Side-chain swaps in a nanobody against the toxin RelE

The nanobody covered a surface of the addiction module toxin RelE where strands, loops and a helical stretch met. The patch mixed nonpolar side chains, including leucines, valines and a cysteine, with polar and acidic ones.

Target sequence: MIEYSDNFLKEAKKLSKKYKLLKTDLKQAVNEILDNQDLGVYLGCDLYKKRVKNSSIPTGKSGGFRIIIYKQVEEKIILISIYSKNDKESLTDEELSELVNLHFNK

Starting nanobody sequence: ELQLVESGGGLVQAGGSLTVSCAASGFTVRFSTMHWSRQAPGKERELVATIRLNGRITYADTVKGRFTISRDNAKNTLYLQMNSLKPEDTAMYYCARDEIRNGGKPYWGQGTQVTVSG

This is the structural model for those sequences.
């Protein structure tokens, strides 16, 4: 089961205004996570970064999505953040930690 | 700059109690994956207790029920309360912060020695 943080939903809504195929790209990413347990690259501290194709831009162009995933063993998979590489290169450790903390300690 | 300074180690008799502390600077303990590990002479370093980003705590089986990890966010300090100590608990105790980047590799303090006699 996949859980979505409030931050993830806010960011996805913002990106969907700019990238019209986001919903389709996200469905594909969610299927990969659920069917193949493909969380992408492990960052440490139960965090993963998954690269997601951005079908709204030409092939080979920079601007693919990144999804930040929080998952402990035997726990739910939580989507914490989504961003386009065009908008930011990466999140800092403090930003990642705060996003997880906000989700669990509302 | 990031620093971890352990203190509170010492000599204690078997069955006794001791609390070790880890004062942190350069980052916020509340927003970090923190753990205590220990290394006895001639042995590999072993994980003792962890506080994860979501606040969940896990303990090694060898210390469950005897040790308690906690933090004081106002003092930016991590603690390990050790009760019912055994000679087998004798080790150098290290505080660590796991880095999110580089696969969660820990940043270690210098350690504090705990010696349990009897």
């Amino acid at each position: 089961m996949i859980e979505y943080s409030d931050n993830f939903l806010k960011e996805a809504k913002k990106l969907s205004k700019k990238y019209k195929l986001l919903k389709t790209d996200l469905k594909q990413a969610v299927n990969e996570i659920l069917d193949n347990q493909d969380l992408g690259v492990y960052l440490g501290c139960d965090l993963y970064k998954k690269r997601v194709k951005n079908s709204s831009i030409p092939t080979g162009k920079s601007g693919g999505f990144r999804i930040i995933i929080y998952k402990q063993v035997e726990e739910k998979i939580i989507l914490i953040s989504i961003y386009s590489k065009n908008d930011k290169e990466s999140l800092t450790d403090e930003e990642l930690s705060e996003l997880v903390n906000l989700h669990f300690n509302k | 700059e990031l620093q971890l300074v352990e203190s509170g180690g010492g000599l204690v008799q078997a069955g006794g109690s001791l609390t070790v502390s880890c004062a942190a600077s350069g980052f916020t303990v509340r927003f970090s994956t923190m753990h205590w590990s220990r290394q006895a002479p001639g042995k590999e370093r072993e994980l003792v207790a962890t506080i994860r980003l979501n606040g969940r705590i896990t303990y090694a089986d060898t210390v469950k029920g005897r040790f308690t990890i906690s933090r004081d966010n106002a003092k930016n300090t991590l603690y390990l309360q050790m009760n019912s100590l055994k000679p087998e608990d004798t080790a150098m105790y290290y505080c660590a912060r796991d880095e999110i980047r580089n696969g969660g590799k820990p940043y270690w303090g210098q350690g504090t020695q705990v010696t349990v006699s009897g």

Residues are numbered sequentially along each chain, not by an antibody scheme. The binder's CDR1 lay against the target's helix, its CDR2 reached from target C45 to Y70 and Q72, and its CDR3 spanned target L43 and D93. All structures and outcomes here were computed from predicted interfaces, not measured. Each trial made one swap in the reference, meaning the best design so far, and was ranked against it.

Trial 1, G103W in CDR3, ranked far lower than the starting design. The glycine had formed a backbone-to-backbone hydrogen bond with target L43, whereas the tryptophan variant could not be placed with confidence. Glycine's small size and flexibility may have let the loop approach the target strand in a way that a bulky residue hindered.

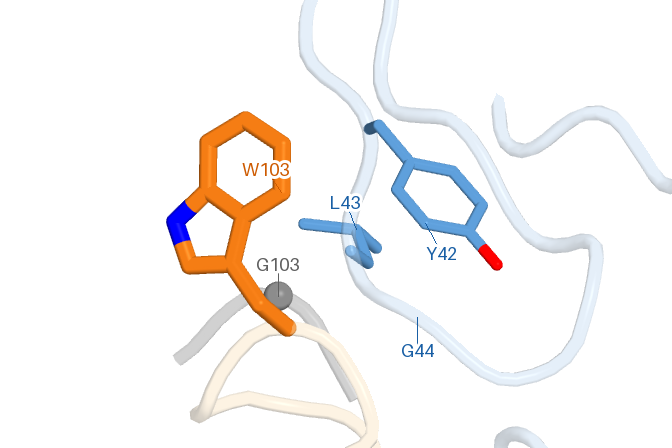
G103W beside target Y42, L43 and G44, with the old side chain in gray, the new one in orange and target residues in blue. In every panel, a dashed line is a polar contact in that particular model; a bond that most other predictions lack is treated as absent in the text.

In trial 2, L53V in CDR2, the modelled interface deteriorated sharply. The leucine had rested against target C45, L47, Y70 and V100, a largely hydrophobic cluster. Valine is also nonpolar, but it is shorter and branches nearer the backbone, so it may have filled the space poorly. No reliable pose emerged to confirm this.

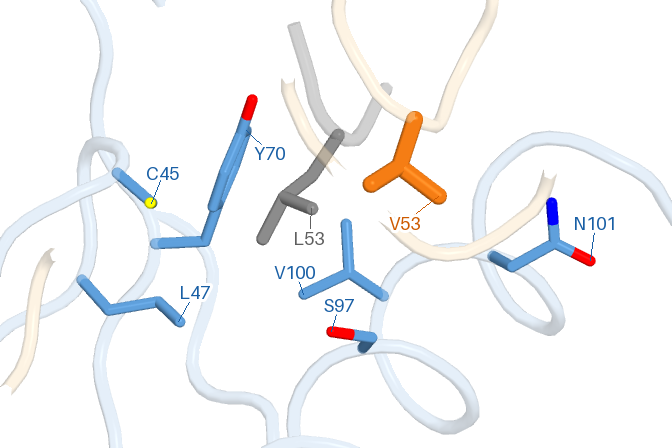
L53V laid onto the earlier design's pose, near target C45, L47, Y70 and V100.

Trial 3 made the CDR3 swap I100S and ranked lower. The isoleucine had been in contact with target L43, C45, L47, D93 and L96, while the serine variant's placement was uncertain. A small polar side chain was probably a poor substitute among those leucines.

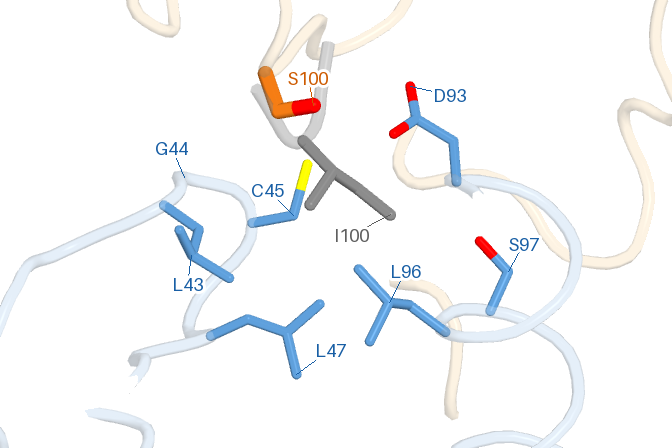
I100S laid onto the earlier design's pose, near target L43, C45, L47, D93 and L96.

With L53Y, trial 4 ranked far lower. The prediction settled on no trustworthy arrangement to replace the leucine's contacts with target C45, L47, Y70 and V100. Together with the valine result, this suggested a site sensitive to shape, suited to neither a shorter side chain nor a large ring.

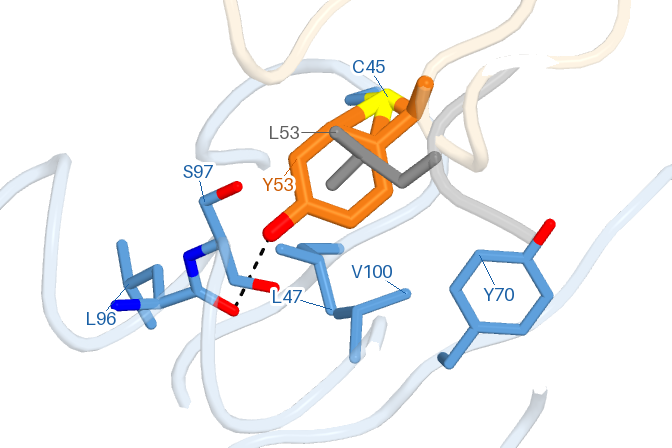
L53Y among target C45, L47, Y70 and V100.

Trial 5 introduced N54D in CDR2, and the modelled interface improved greatly. Like the asparagine, the aspartate hydrogen-bonded to target Y70 and Q72 and lay against Y70 and F104. Nearby, binder R56 switched its salt bridge from target E75 to D46, and binder R52 lost contact with target Q72. Aspartate has nearly the shape of asparagine but carries a negative charge, which may have made it a better hydrogen-bond acceptor here. Its unchanged contacts did not by themselves explain so large a gain. N54D was carried forward.

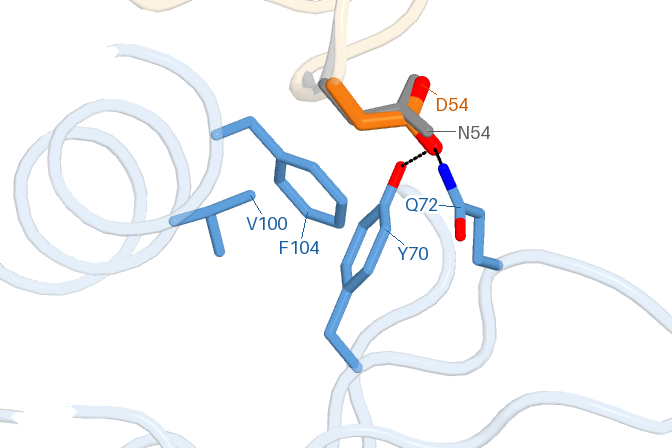
N54D with target Y70, Q72, V100 and F104.

In trial 6, I100F ranked far below the new reference. The phenylalanine still touched target C45, L47, D93 and L96 but no longer L43, and binder G103 lost its backbone hydrogen bond to that same leucine. The rigid ring may have fitted awkwardly and shifted CDR3, despite being hydrophobic.

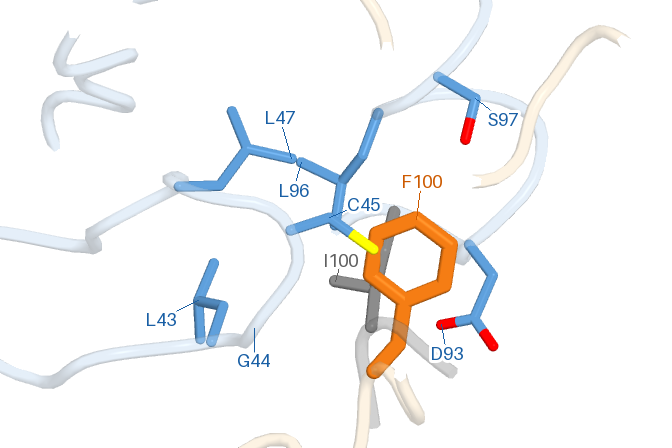
I100F with target L43, C45, L47, D93 and L96.

Trial 7, D98L in CDR3, left the ranking about the same. Both aspartate and leucine only grazed target C45, which may be why removing a charge mattered so little. Binder I100 gained a backbone hydrogen bond with target G44, to no evident benefit, and the swap was not kept.

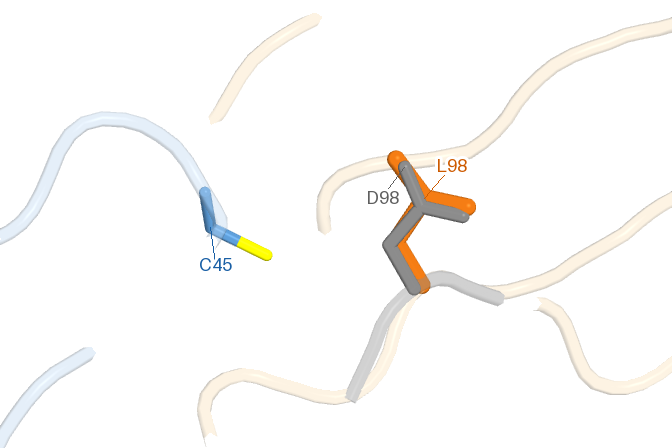
D98L near target C45.

Trial 8 made F31L in CDR1, and the modelled interface improved. The leucine kept the phenylalanine's backbone hydrogen bond to target S97 and its contacts with E98 and N101, and it also settled against S97. Elsewhere, binder L53 lost contact with target S97, and binder I100 gained the backbone bond to target G44. That bond had not lifted trial 7, so a better fit of the smaller side chain against the helix seemed the likelier explanation. F31L joined N54D in the reference.

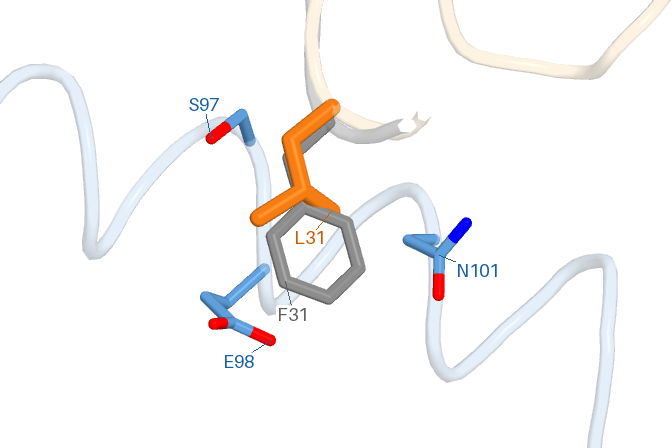
F31L beside target S97, E98 and N101.

I100V, in trial 9, ranked far lower. The valine retained contact with target C45, L47 and D93 but lost L96 and the backbone bond to G44, while binder L53 regained contact with target S97. Valine is just one carbon smaller than isoleucine, so the site appeared to need that extra reach.

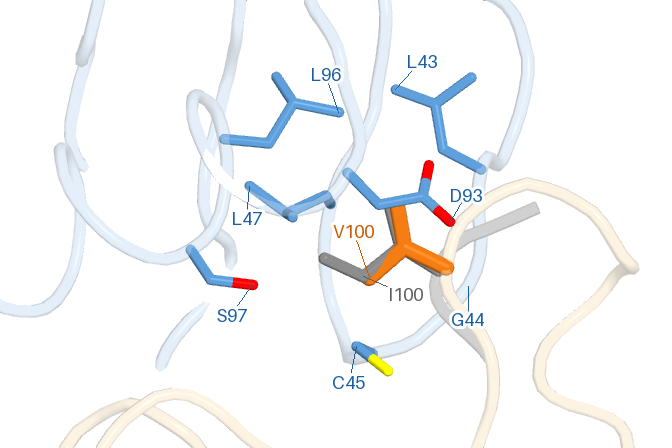
I100V with target G44, C45, L47, D93 and L96.

Trial 10 repeated I100F, now alongside F31L, and the modelled interface again deteriorated sharply. The ring touched target C45, L47, D93 and L96 just as the isoleucine had, but the backbone bond to G44 disappeared, and binder L53 again met target S97. Touching the same neighbours evidently did not amount to fitting them equally well.

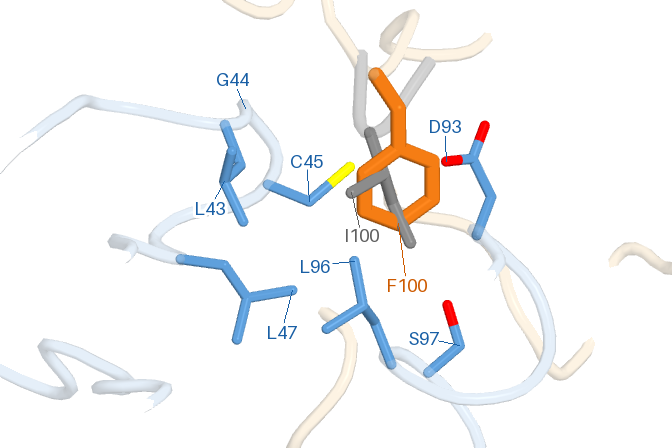
I100F among target G44, C45, L47, D93 and L96.

In trial 11, I100H ranked far below the reference. The histidine stayed against target C45 and D93 and added a hydrogen bond to D93, but it gave up L47, L96 and the backbone bond to G44. Binder L53 once more touched target S97. The new polar bond apparently could not repay the loss of close nonpolar packing.

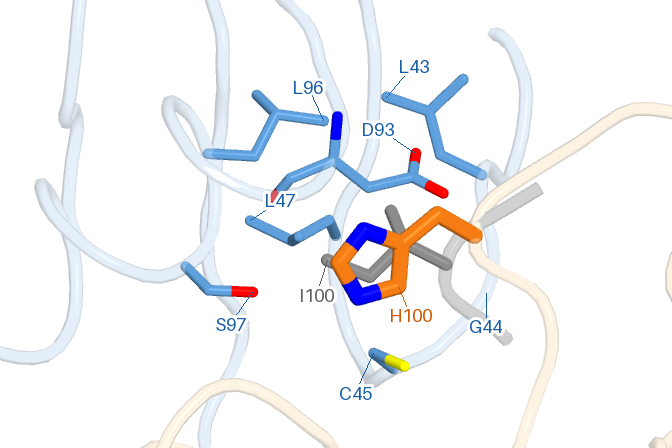
I100H near target C45, L47, D93 and L96.

With G103Y in trial 12, the modelled interface deteriorated. Where the glycine had hydrogen-bonded to the backbone of target L43, the tyrosine merely brushed that residue, and binder I100 lost its backbone bond to target G44. As with tryptophan, a large ring probably kept CDR3 from lying closely along the strand.

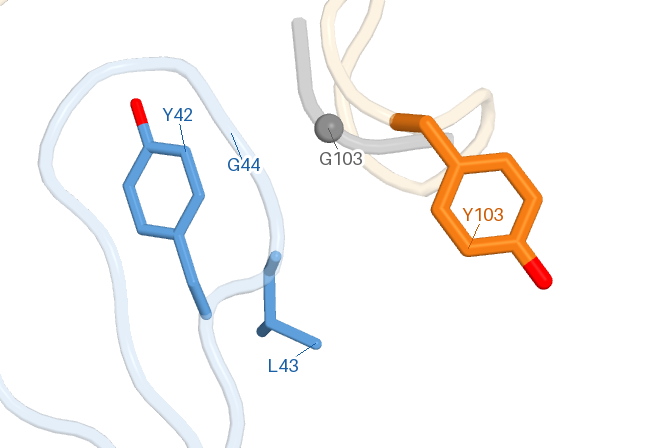
G103Y beside target Y42, L43 and G44.

Trial 13, R56L in CDR2, ranked about level with the reference. By this stage the arginine simply rested against target V73, without a salt bridge, and the leucine did likewise. Binder L31 lost its backbone hydrogen bond to target S97. The positive charge seemed dispensable, but a purely nonpolar side chain offered no advantage, and the arginine stayed.

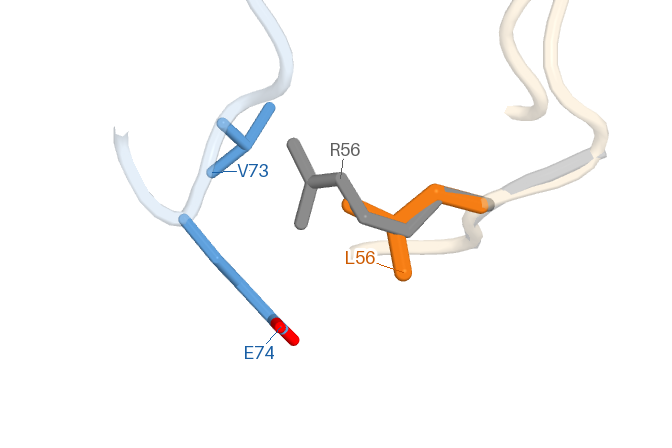
R56L with target V73 and E74.

Trial 14 placed G104R in CDR3 and ranked lower. The glycine had only skimmed target L43, G44 and C45, and the arginine found no lasting partner, although binder I100 gained contact with target L43. These contacts did not explain the decline, which may have reflected a loss of loop flexibility.

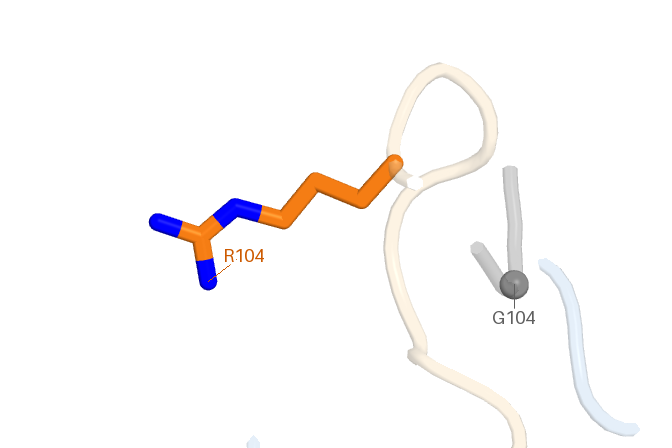
G104R with the old binder laid onto the new pose and no target residue close enough to be drawn.

In trial 15, R56K left the ranking essentially unchanged. The lysine traded the arginine's contact with target V73 for contacts with Q72 and E75, including a salt bridge to E75, while binder R52 came to touch V73. A salt bridge exposed to water often adds little, which may have been the case here. The swap was not retained.

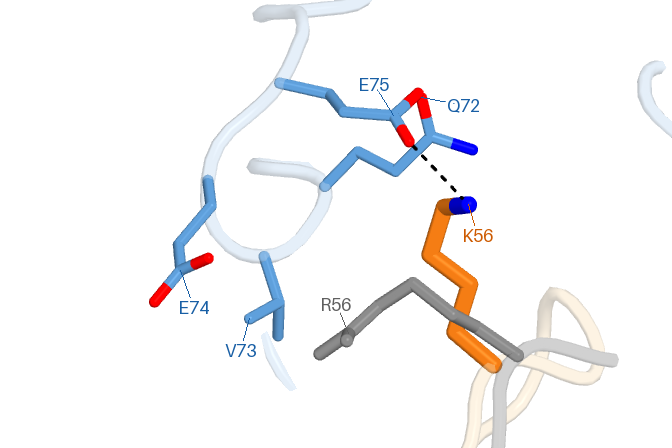
R56K near target Q72, V73, E74 and E75.

R56Q, in trial 16, ranked higher. The glutamine kept the contact with target V73 and added hydrogen bonds to the V73 backbone and to E74. Binder R52 and T58 also closed against target V73, and binder L53 against target S97. Glutamine's neutral amide can both donate and accept hydrogen bonds, and it plausibly matched this target loop better than arginine, lysine or leucine had. R56Q entered the reference.

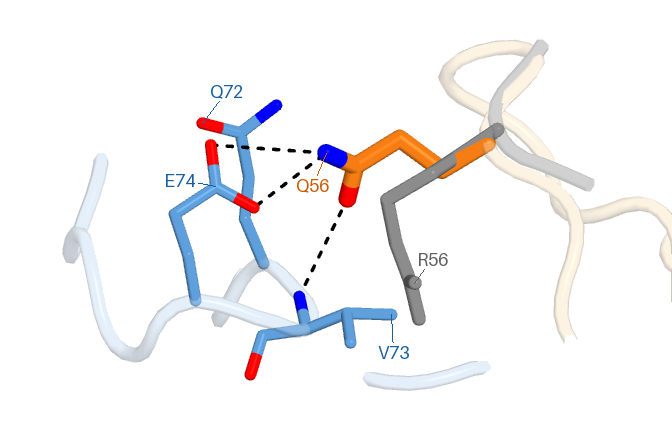
R56Q with target Q72, V73 and E74.

Trial 17 made N102Y in CDR3, and the modelled interface deteriorated. The asparagine had made only glancing contact with target L43, and the tyrosine held no consistent contact at all. Neighbouring binder G103 lost its backbone hydrogen bond to target L43, suggesting that the ring disturbed the loop while offering nothing in return.

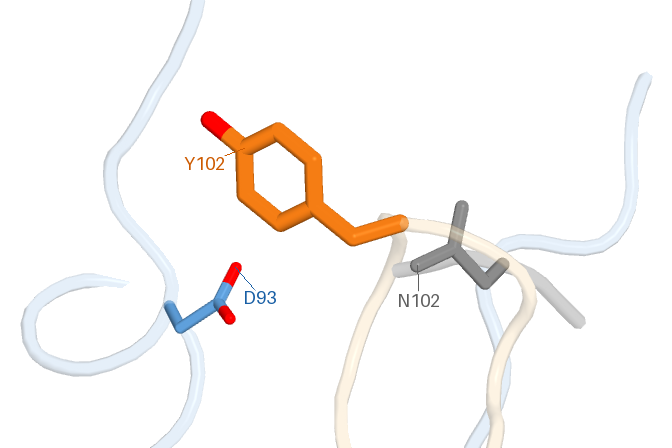
N102Y near target D93.

The best design overall carried F31L/N54D/R56Q. It ranked far higher than the start, and its interface was predicted with confidence.

Final nanobody sequence: ELQLVESGGGLVQAGGSLTVSCAASGFTVRLSTMHWSRQAPGKERELVATIRLDGQITYADTVKGRFTISRDNAKNTLYLQMNSLKPEDTAMYYCARDEIRNGGKPYWGQGTQVTVSG

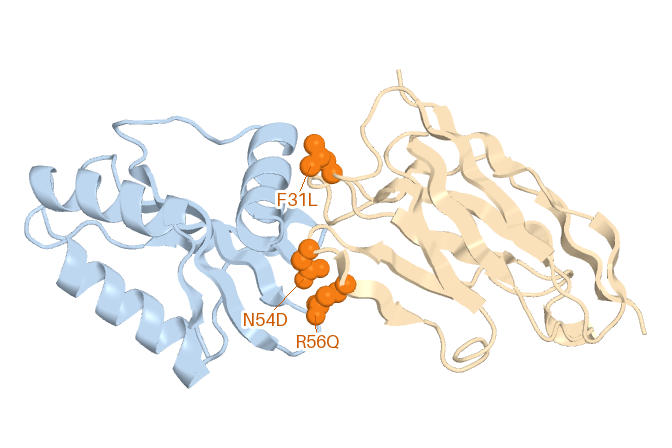
The whole final complex, with the target in pale blue, the binder in pale orange and the side chains of F31L/N54D/R56Q as orange spheres.

Against this surface of RelE, the predictions favored an interface built on binder L53 and I100, whose aliphatic side chains covered the patch around target C45, L47, Y70, L96 and V100. Around them, they favored aspartate at binder position 54, facing target Y70 and Q72, glutamine at 56, facing target V73 and E74, and leucine over phenylalanine at 31, against the helix. Salt bridges from binder R52 to target D46 and from binder R101 to target D93 appeared in both the starting and final designs, though no swap tested their worth.

The predictions argued against smaller or aromatic side chains at binder positions 53 and 100, and against polar ones at 100. They also disfavored adding bulk at positions 102 to 104, preferring the asparagine and glycines with which CDR3 lay close to the backbone of target L43.